Interviewer: What is the target, and where does the binder sit?

Designer: It is protein NATD1 from Tylenchina. An 88-residue helical minibinder lies across its strands and adjoining loops. The structures and binding effects, however believable, are computed rather than measured.

Interviewer: The target sequence is: MASRTVEHNIKNLFFFIRLADKNQAILEYKKLPNQILELYHTEVPKEFGGKGIAKDLVKGAFRYCIDNNYKIYPTCSYVQKYSKDLATEEEKKIVVNDLK

The starting binder, our first baseline, is: SIEEEIEKTIKEMIAEAEKLPPEASIHATGIFGRHLDWFQDGNAKMTFNLFKKALKYIKKKYGKNNPKLKEIYKLGDKLLKLLKEALQ

A model of the two together, with the target as the first chain:
């Protein structure tokens, strides 16, 4: 039993998990000023739903941001839910809910 | 081939995105770059489905009538037709 590897395409601004049959689950982001990543789209192919893949993606994105001194601005509904309901204390510290 | 024309079209969209103001340029080249990667990996269906969403998002974010993105929208519409044809 191995956890899924979250990969990061830094150039093209997304995190992903490789799935069977060349599928990917993806988490897309936009870079904002002041070391903020806006996480705006999470997608898991329907055939792979209900298996915690989106949770794994978001955890990987949080780990990267913590380790690299980014903050997260969640505008995707899943990441918003994660930040409120599932995020650890360490993860909550890097969430920005308002860009003012 | 249709695959070559798809790749050429995405690369043209990246080149046009590089001409945009810095914030839009970084965002658009990232979007189009990941679709090029997905297509080159053999994920044409994934590329098509996600590109439809991406084009809709860009038009909403930057304005469907924005003159700075006119060529990008023209190429994007062409790309959608090519991807749909390649999947049929």
């Amino acid at each position: 039993m191995a956890s899924r590897t979250v990969e990061h395409n830094i150039k093209n601004l997304f995190f992903f998990i490789r799935l069977a049959d060349k599928n990917q689950a993806i988490l897309e982001y936009k870079k904002l000023p002041n070391q903020i990543l806006e996480l705006y789209h999470t997608e898991v192919p329907k055939e792979f739903g209900g298996k915690g893949i989106a949770k794994d993606l978001v955890k990987g994105a949080f780990r990267y941001c913590i380790d690299n001194n980014y903050k997260i601005y969640p505008t995707c509904s899943y990441v918003q839910k994660y930040s409120k309901d599932l995020a650890t204390e360490e993860e909550k510290k890097i969430v920005v809910n308002d860009l003012k | 081939s249709i695959e070559e024309e798809i790749e050429k079209t995405i690369k043209e969209m990246i080149a046009e995105a590089e001409k945009l103001p810095p914030e839009a340029s970084i965002h658009a080249t990232g979007i189009f770059g990941r679709h090029l990667d997905w297509f080159q990996d053999g994920n044409a269906k994934m590329t098509f489905n996600l590109f439809k969403k991406a084009l809709k998002y860009i038009k909403k974010k930057y304005g469907k009538n924005n003159p700075k993105l006119k060529e990008i929208y023209k190429l994007g519409d062409k790309l959608l037709k090519l991807l749909k044809e390649a999947l049929q």

What happens with tryptophan 38 to leucine, in the binder's second helix?

Designer: Trp38 rests against the target's Phe14 and Ile26 and hydrogen-bonds to its Gln24. With leucine, the modelled interface deteriorates sharply. No reliable placement emerges, perhaps because leucine offers neither the broad ring nor its hydrogen-bond donor.

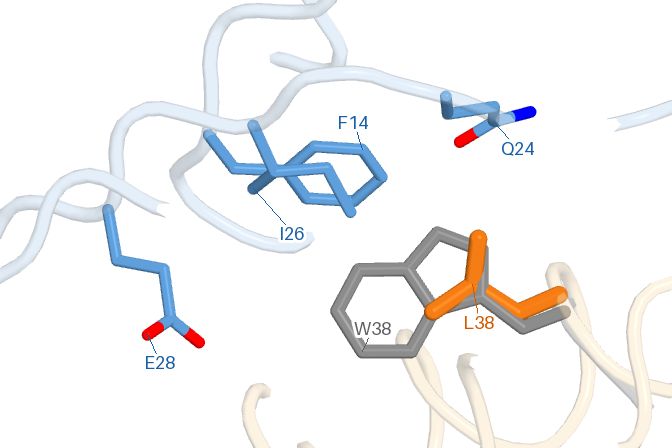
Tryptophan 38 (gray) to leucine (orange), with target Phe14, Gln24, Ile26 and Glu28 in blue. In every panel, a dashed line is a polar contact in that particular model; only those that persist from model to model count as bonds in the text.

Interviewer: And aspartate 37 to glutamate, next door?

Designer: Asp37 hydrogen-bonds to target Asn9 and Asn12. This candidate scores above the baseline and replaces it. Glutamate keeps the same partners, so the contacts don't explain the gain, though its longer reach may ease the geometry.

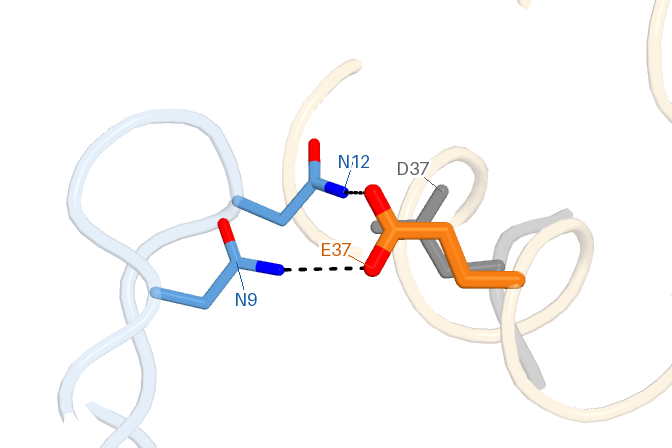
Aspartate 37 to glutamate, with target Asn9 and Asn12.

Interviewer: What about tryptophan 38 to phenylalanine?

Designer: The contacts with target Phe14, Ile26 and Gln24 are again at stake. Predicted binding is greatly reduced, and the binder's position becomes uncertain. An aromatic ring alone seems insufficient: tryptophan's size, its ring NH, or both probably matter.

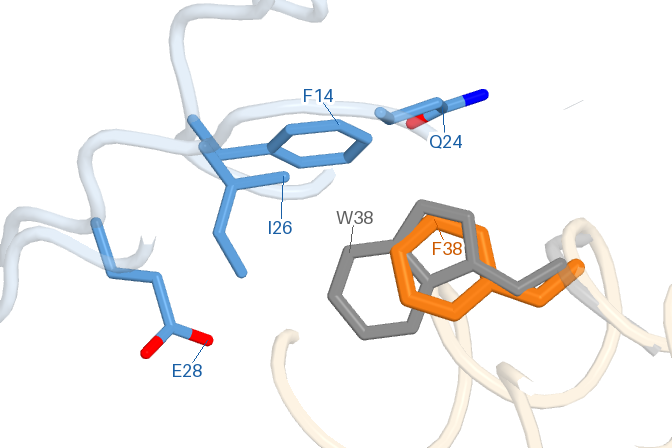
Tryptophan 38 to phenylalanine, near target Phe14, Gln24 and Ile26.

Interviewer: How does tyrosine 62 to phenylalanine fare, in the third helix?

Designer: Tyr62 only grazes target Lys30. Predicted binding is essentially unchanged, so tyrosine stays. Phenylalanine makes no lasting target contact, and the hydroxyl it lacks apparently contributes little.

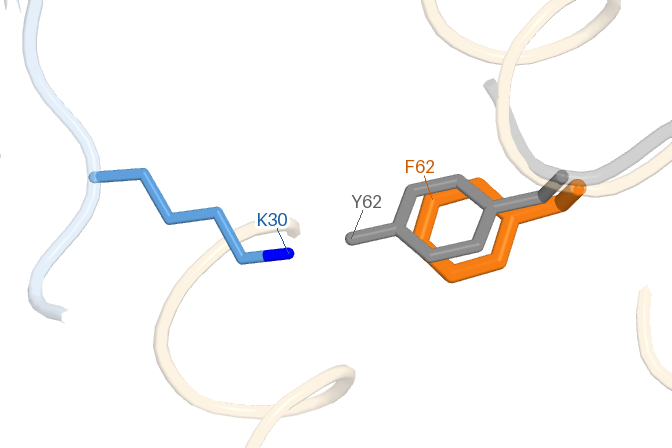
Tyrosine 62 to phenylalanine, with target Lys30.

Interviewer: And glycine 30 to arginine, in the second helix?

Designer: Gly30 brushes the target's loop at Lys11 and Asn12. The candidate scores far below the baseline, with no dependable bound arrangement. A long, positive side chain may crowd that loop and repel its lysine.

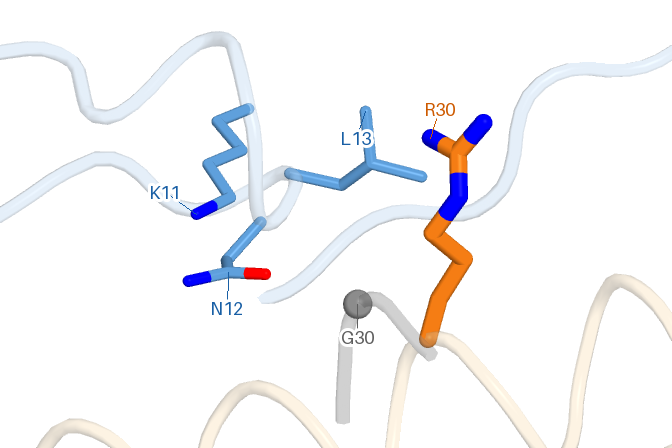
Glycine 30 to arginine, beside target Lys11, Asn12 and Leu13.

Interviewer: What does methionine 46 to histidine do?

Designer: Met46, in the third helix, lies against target Asn23 and Gln24. The edit is expected to reduce affinity substantially. The complex is poorly defined, possibly because a rigid, polar ring cannot follow this surface as flexible methionine does.

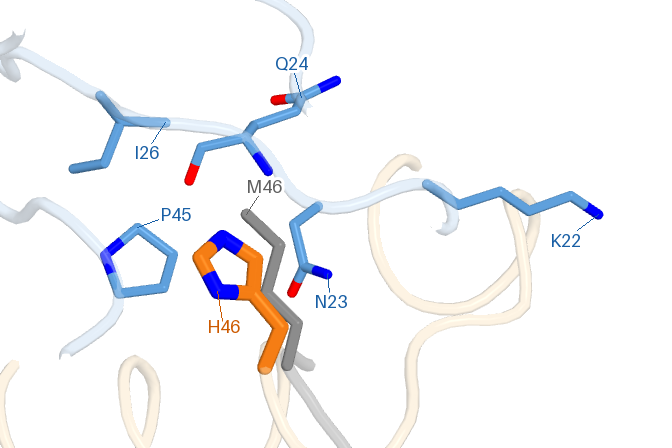
Methionine 46 to histidine, near target Lys22, Asn23 and Gln24.

Interviewer: And histidine 27 to glutamate?

Designer: From the second helix, His27 leans on target Lys30 and hydrogen-bonds to target Tyr40. The modelled interface deteriorates badly, leaving no trustworthy contacts to inspect. A negative charge near lysine sounds attractive, but it may not make up for the ring's packing.

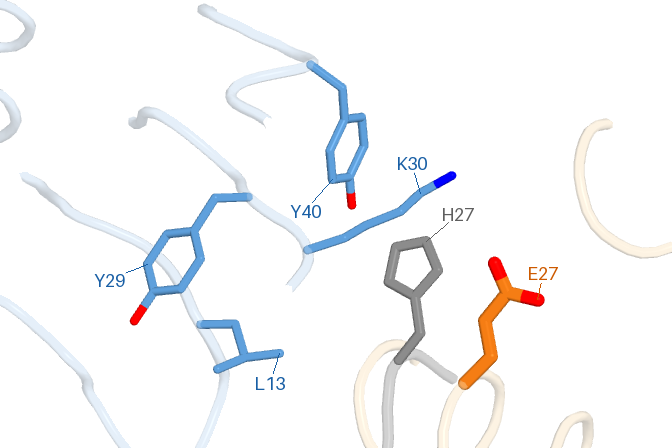
Histidine 27 to glutamate, with target Leu13, Tyr29, Lys30 and Tyr40.

Interviewer: What about histidine 27 to valine?

Designer: This replaces the same ring against target Lys30 and Tyr40. Predicted binding is much reduced, and the binder finds no clear seat. Since neither an acid nor a small hydrophobe substitutes, histidine's combination of shape and polarity probably counts.

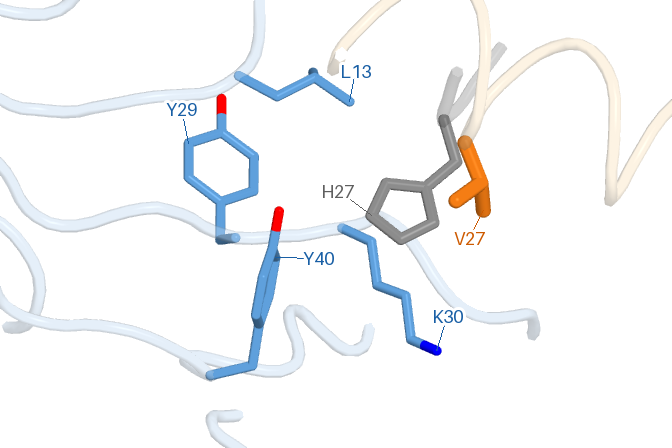
Histidine 27 to valine, with target Leu13, Tyr29, Lys30 and Tyr40.

Interviewer: How about leucine 50 to proline, in the third helix?

Designer: Leu50 nestles against target Ile26 and Glu43. This candidate scores far below the baseline and has no convincing placement. Proline likely sacrifices leucine's packing and, lacking a backbone NH, may also distort the helix.

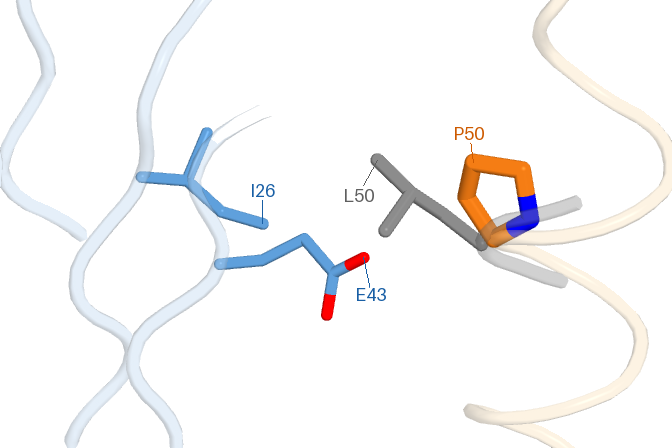
Leucine 50 to proline, overlaid on the baseline's pose, with target Ile26 and Glu43.

Interviewer: And tyrosine 57 to valine, further along that helix?

Designer: Tyr57 sits against the target's Tyr40. The edit is expected to reduce affinity greatly. How the chains meet becomes unclear. Valine may be too short to reach that ring, and its branching suits helices poorly.

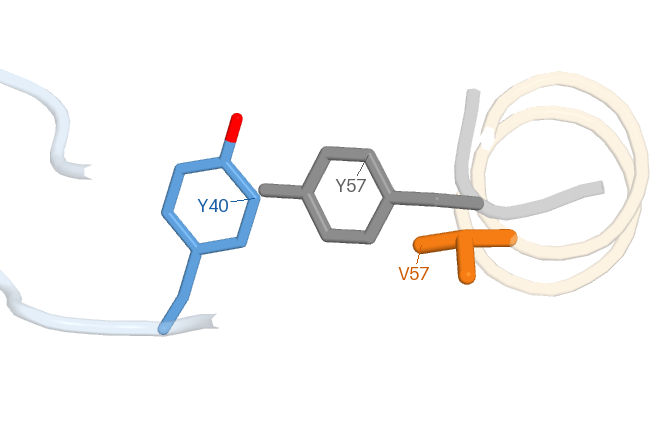
Tyrosine 57 to valine, beside target Tyr40.

Interviewer: What follows from lysine 53 to glycine?

Designer: Lys53, also in the third helix, forms a salt bridge with target Glu43. The modelled interface deteriorates severely, with no settled arrangement. Glycine removes the charge pair and tends to loosen helices, and either effect could be responsible.

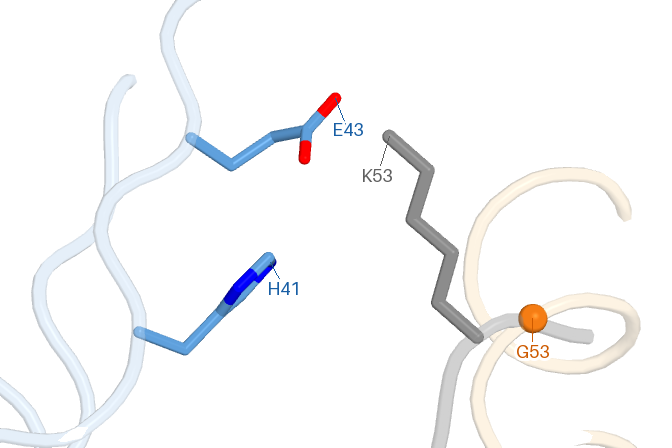
Lysine 53 to glycine, with target His41 and Glu43.

Interviewer: And tyrosine 57 to tryptophan?

Designer: Here again is the ring that meets target Tyr40. The candidate scores far below the baseline, and its placement is doubtful. With valine also disfavored, I infer that the position needs a particular fit that extra bulk cannot supply.

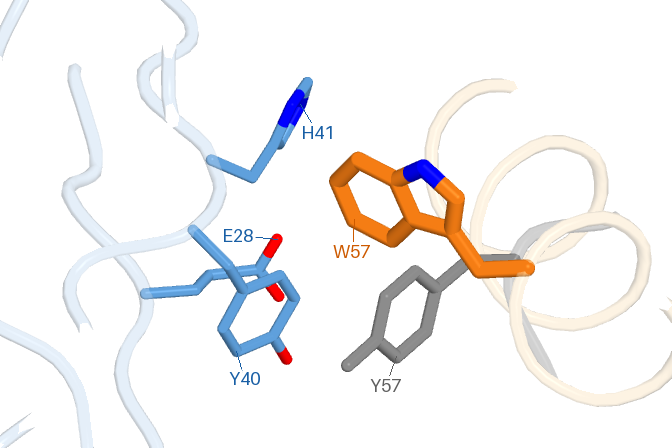
Tyrosine 57 to tryptophan, near target Glu28, Tyr40 and His41.

Interviewer: What about arginine 34 to phenylalanine, in the second helix?

Designer: Arg34 lies against the target's Phe14 and Glu28, forms a salt bridge with that glutamate, and hydrogen-bonds to the target's Tyr40 and Asn12 backbone. Predicted binding is sharply reduced. No reliable complex results, presumably because a nonpolar ring cannot sustain that polar network.

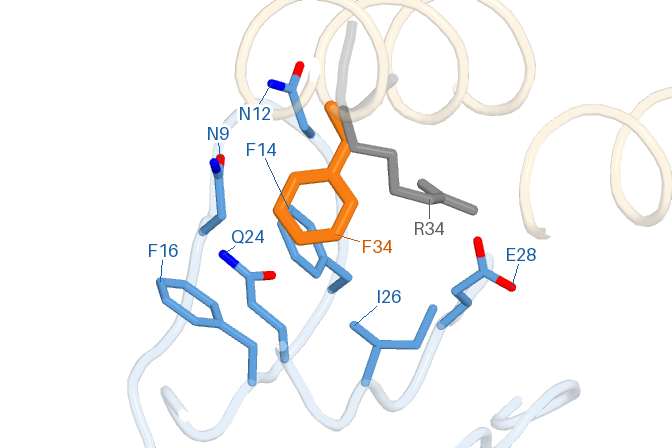
Arginine 34 to phenylalanine, overlaid on the baseline's pose, near target Asn12, Phe14 and Glu28.

Interviewer: And lysine 61 to tyrosine, in the third helix?

Designer: Lys61 sits close to another positive residue, target Lys30. The modelled interface improves greatly, and this becomes the baseline, with Glu37 retained. Tyr61 rests against that lysine, so the edit plausibly trades repulsion for packing between a ring and lysine's long side chain.

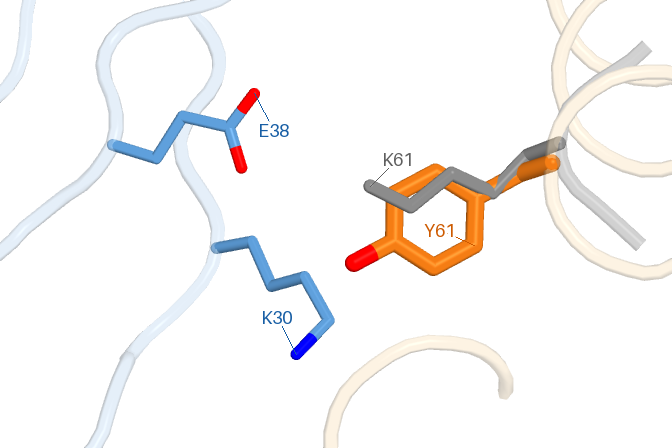
Lysine 61 to tyrosine, with target Lys30 and Glu38.

Interviewer: How does glycine 33 to threonine fare?

Designer: Gly33, in the second helix, makes only glancing contact with target Asn12. Threonine scores far below the baseline, leaving the binding geometry unresolved. There may be no room for a branched side chain so near the target's loop.

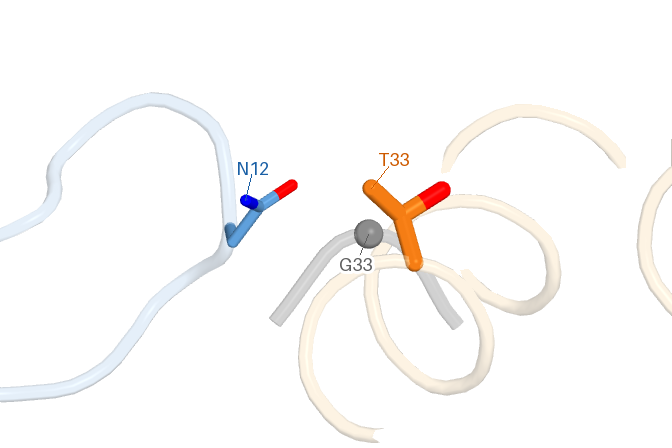
Glycine 33 to threonine, beside target Asn12.

Interviewer: What about leucine 50 to threonine?

Designer: Leu50 still presses against target Ile26 and Glu43. Predicted binding is reduced, so leucine stays. Threonine only skims those residues, suggesting that a shorter, more polar side chain fills the space less well.

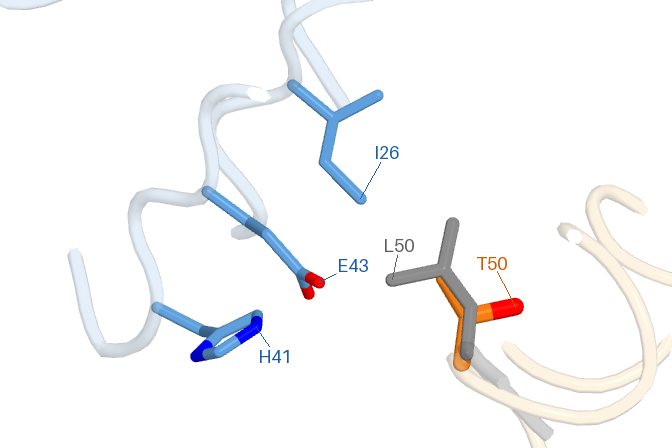
Leucine 50 to threonine, with target Ile26, His41 and Glu43.

Interviewer: And glycine 30 to alanine?

Designer: In this baseline, Gly30 lightly touches target Lys11, Asn12 and Leu13. The edit is expected to enhance affinity and is kept. Ala30 tucks against target Asn12 and Leu13, while the binder's Arg34 gains a hydrogen bond to the backbone of target Tyr29. A methyl group probably fills a gap too small for arginine, and may also steady the helix.

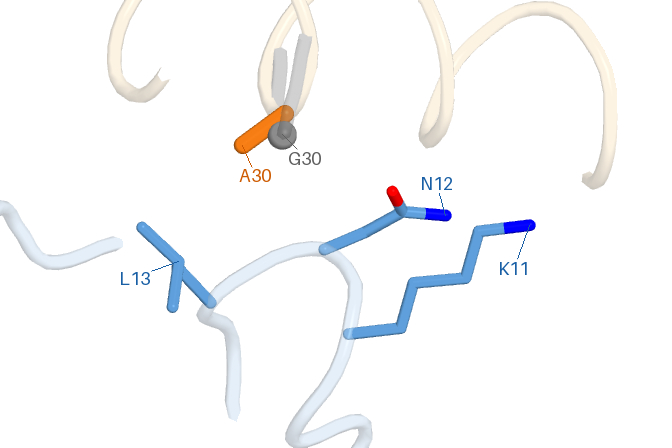
Glycine 30 to alanine, beside target Lys11, Asn12 and Leu13.

Interviewer: Which design comes out best overall?

Designer: The one combining aspartate 37 to glutamate, lysine 61 to tyrosine and glycine 30 to alanine. It scores far above the start, and its interface is predicted with confidence.

Its sequence is: SIEEEIEKTIKEMIAEAEKLPPEASIHATAIFGRHLEWFQDGNAKMTFNLFKKALKYIKKYYGKNNPKLKEIYKLGDKLLKLLKEALQ

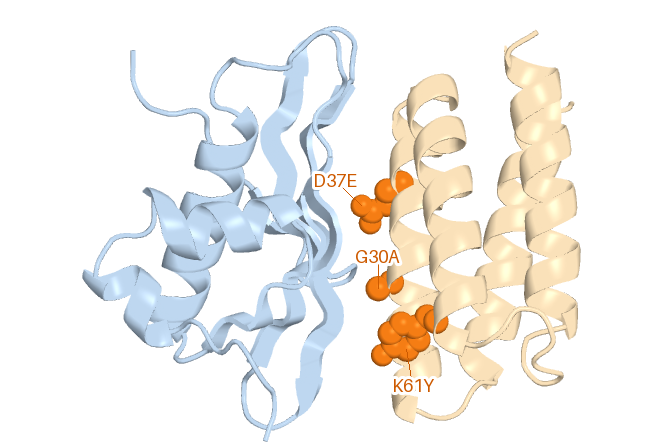
The final complex, with the target pale blue, the binder pale orange and the edited side chains Ala30, Glu37 and Tyr61 as orange spheres.

Interviewer: So what does this target want from a binder?

Designer: On the second helix, the predictions favor tryptophan at 38 against target Phe14, Ile26 and Gln24, arginine at 34 paired with target Glu28, and histidine at 27 against target Lys30. Around target Asn12, they prefer glutamate at 37 for hydrogen bonding and small residues close by: alanine at 30 and glycine at 33.

On the third helix, they favor flexible methionine at 46 along target Asn23 and Gln24, hydrophobic leucine at 50 over target Ile26, and positive lysine at 53 opposite target Glu43. Tyrosines at 57 and 61 cover the target's Tyr40 and Lys30, respectively.

They argue against lysine at 61, bulky or branched side chains beside the target's Asn12 loop, and proline or glycine in place of the third helix's contact residues. Nor do they treat aromatics as interchangeable: at binder positions 38 and 57, even the alternative rings tried greatly reduce predicted binding.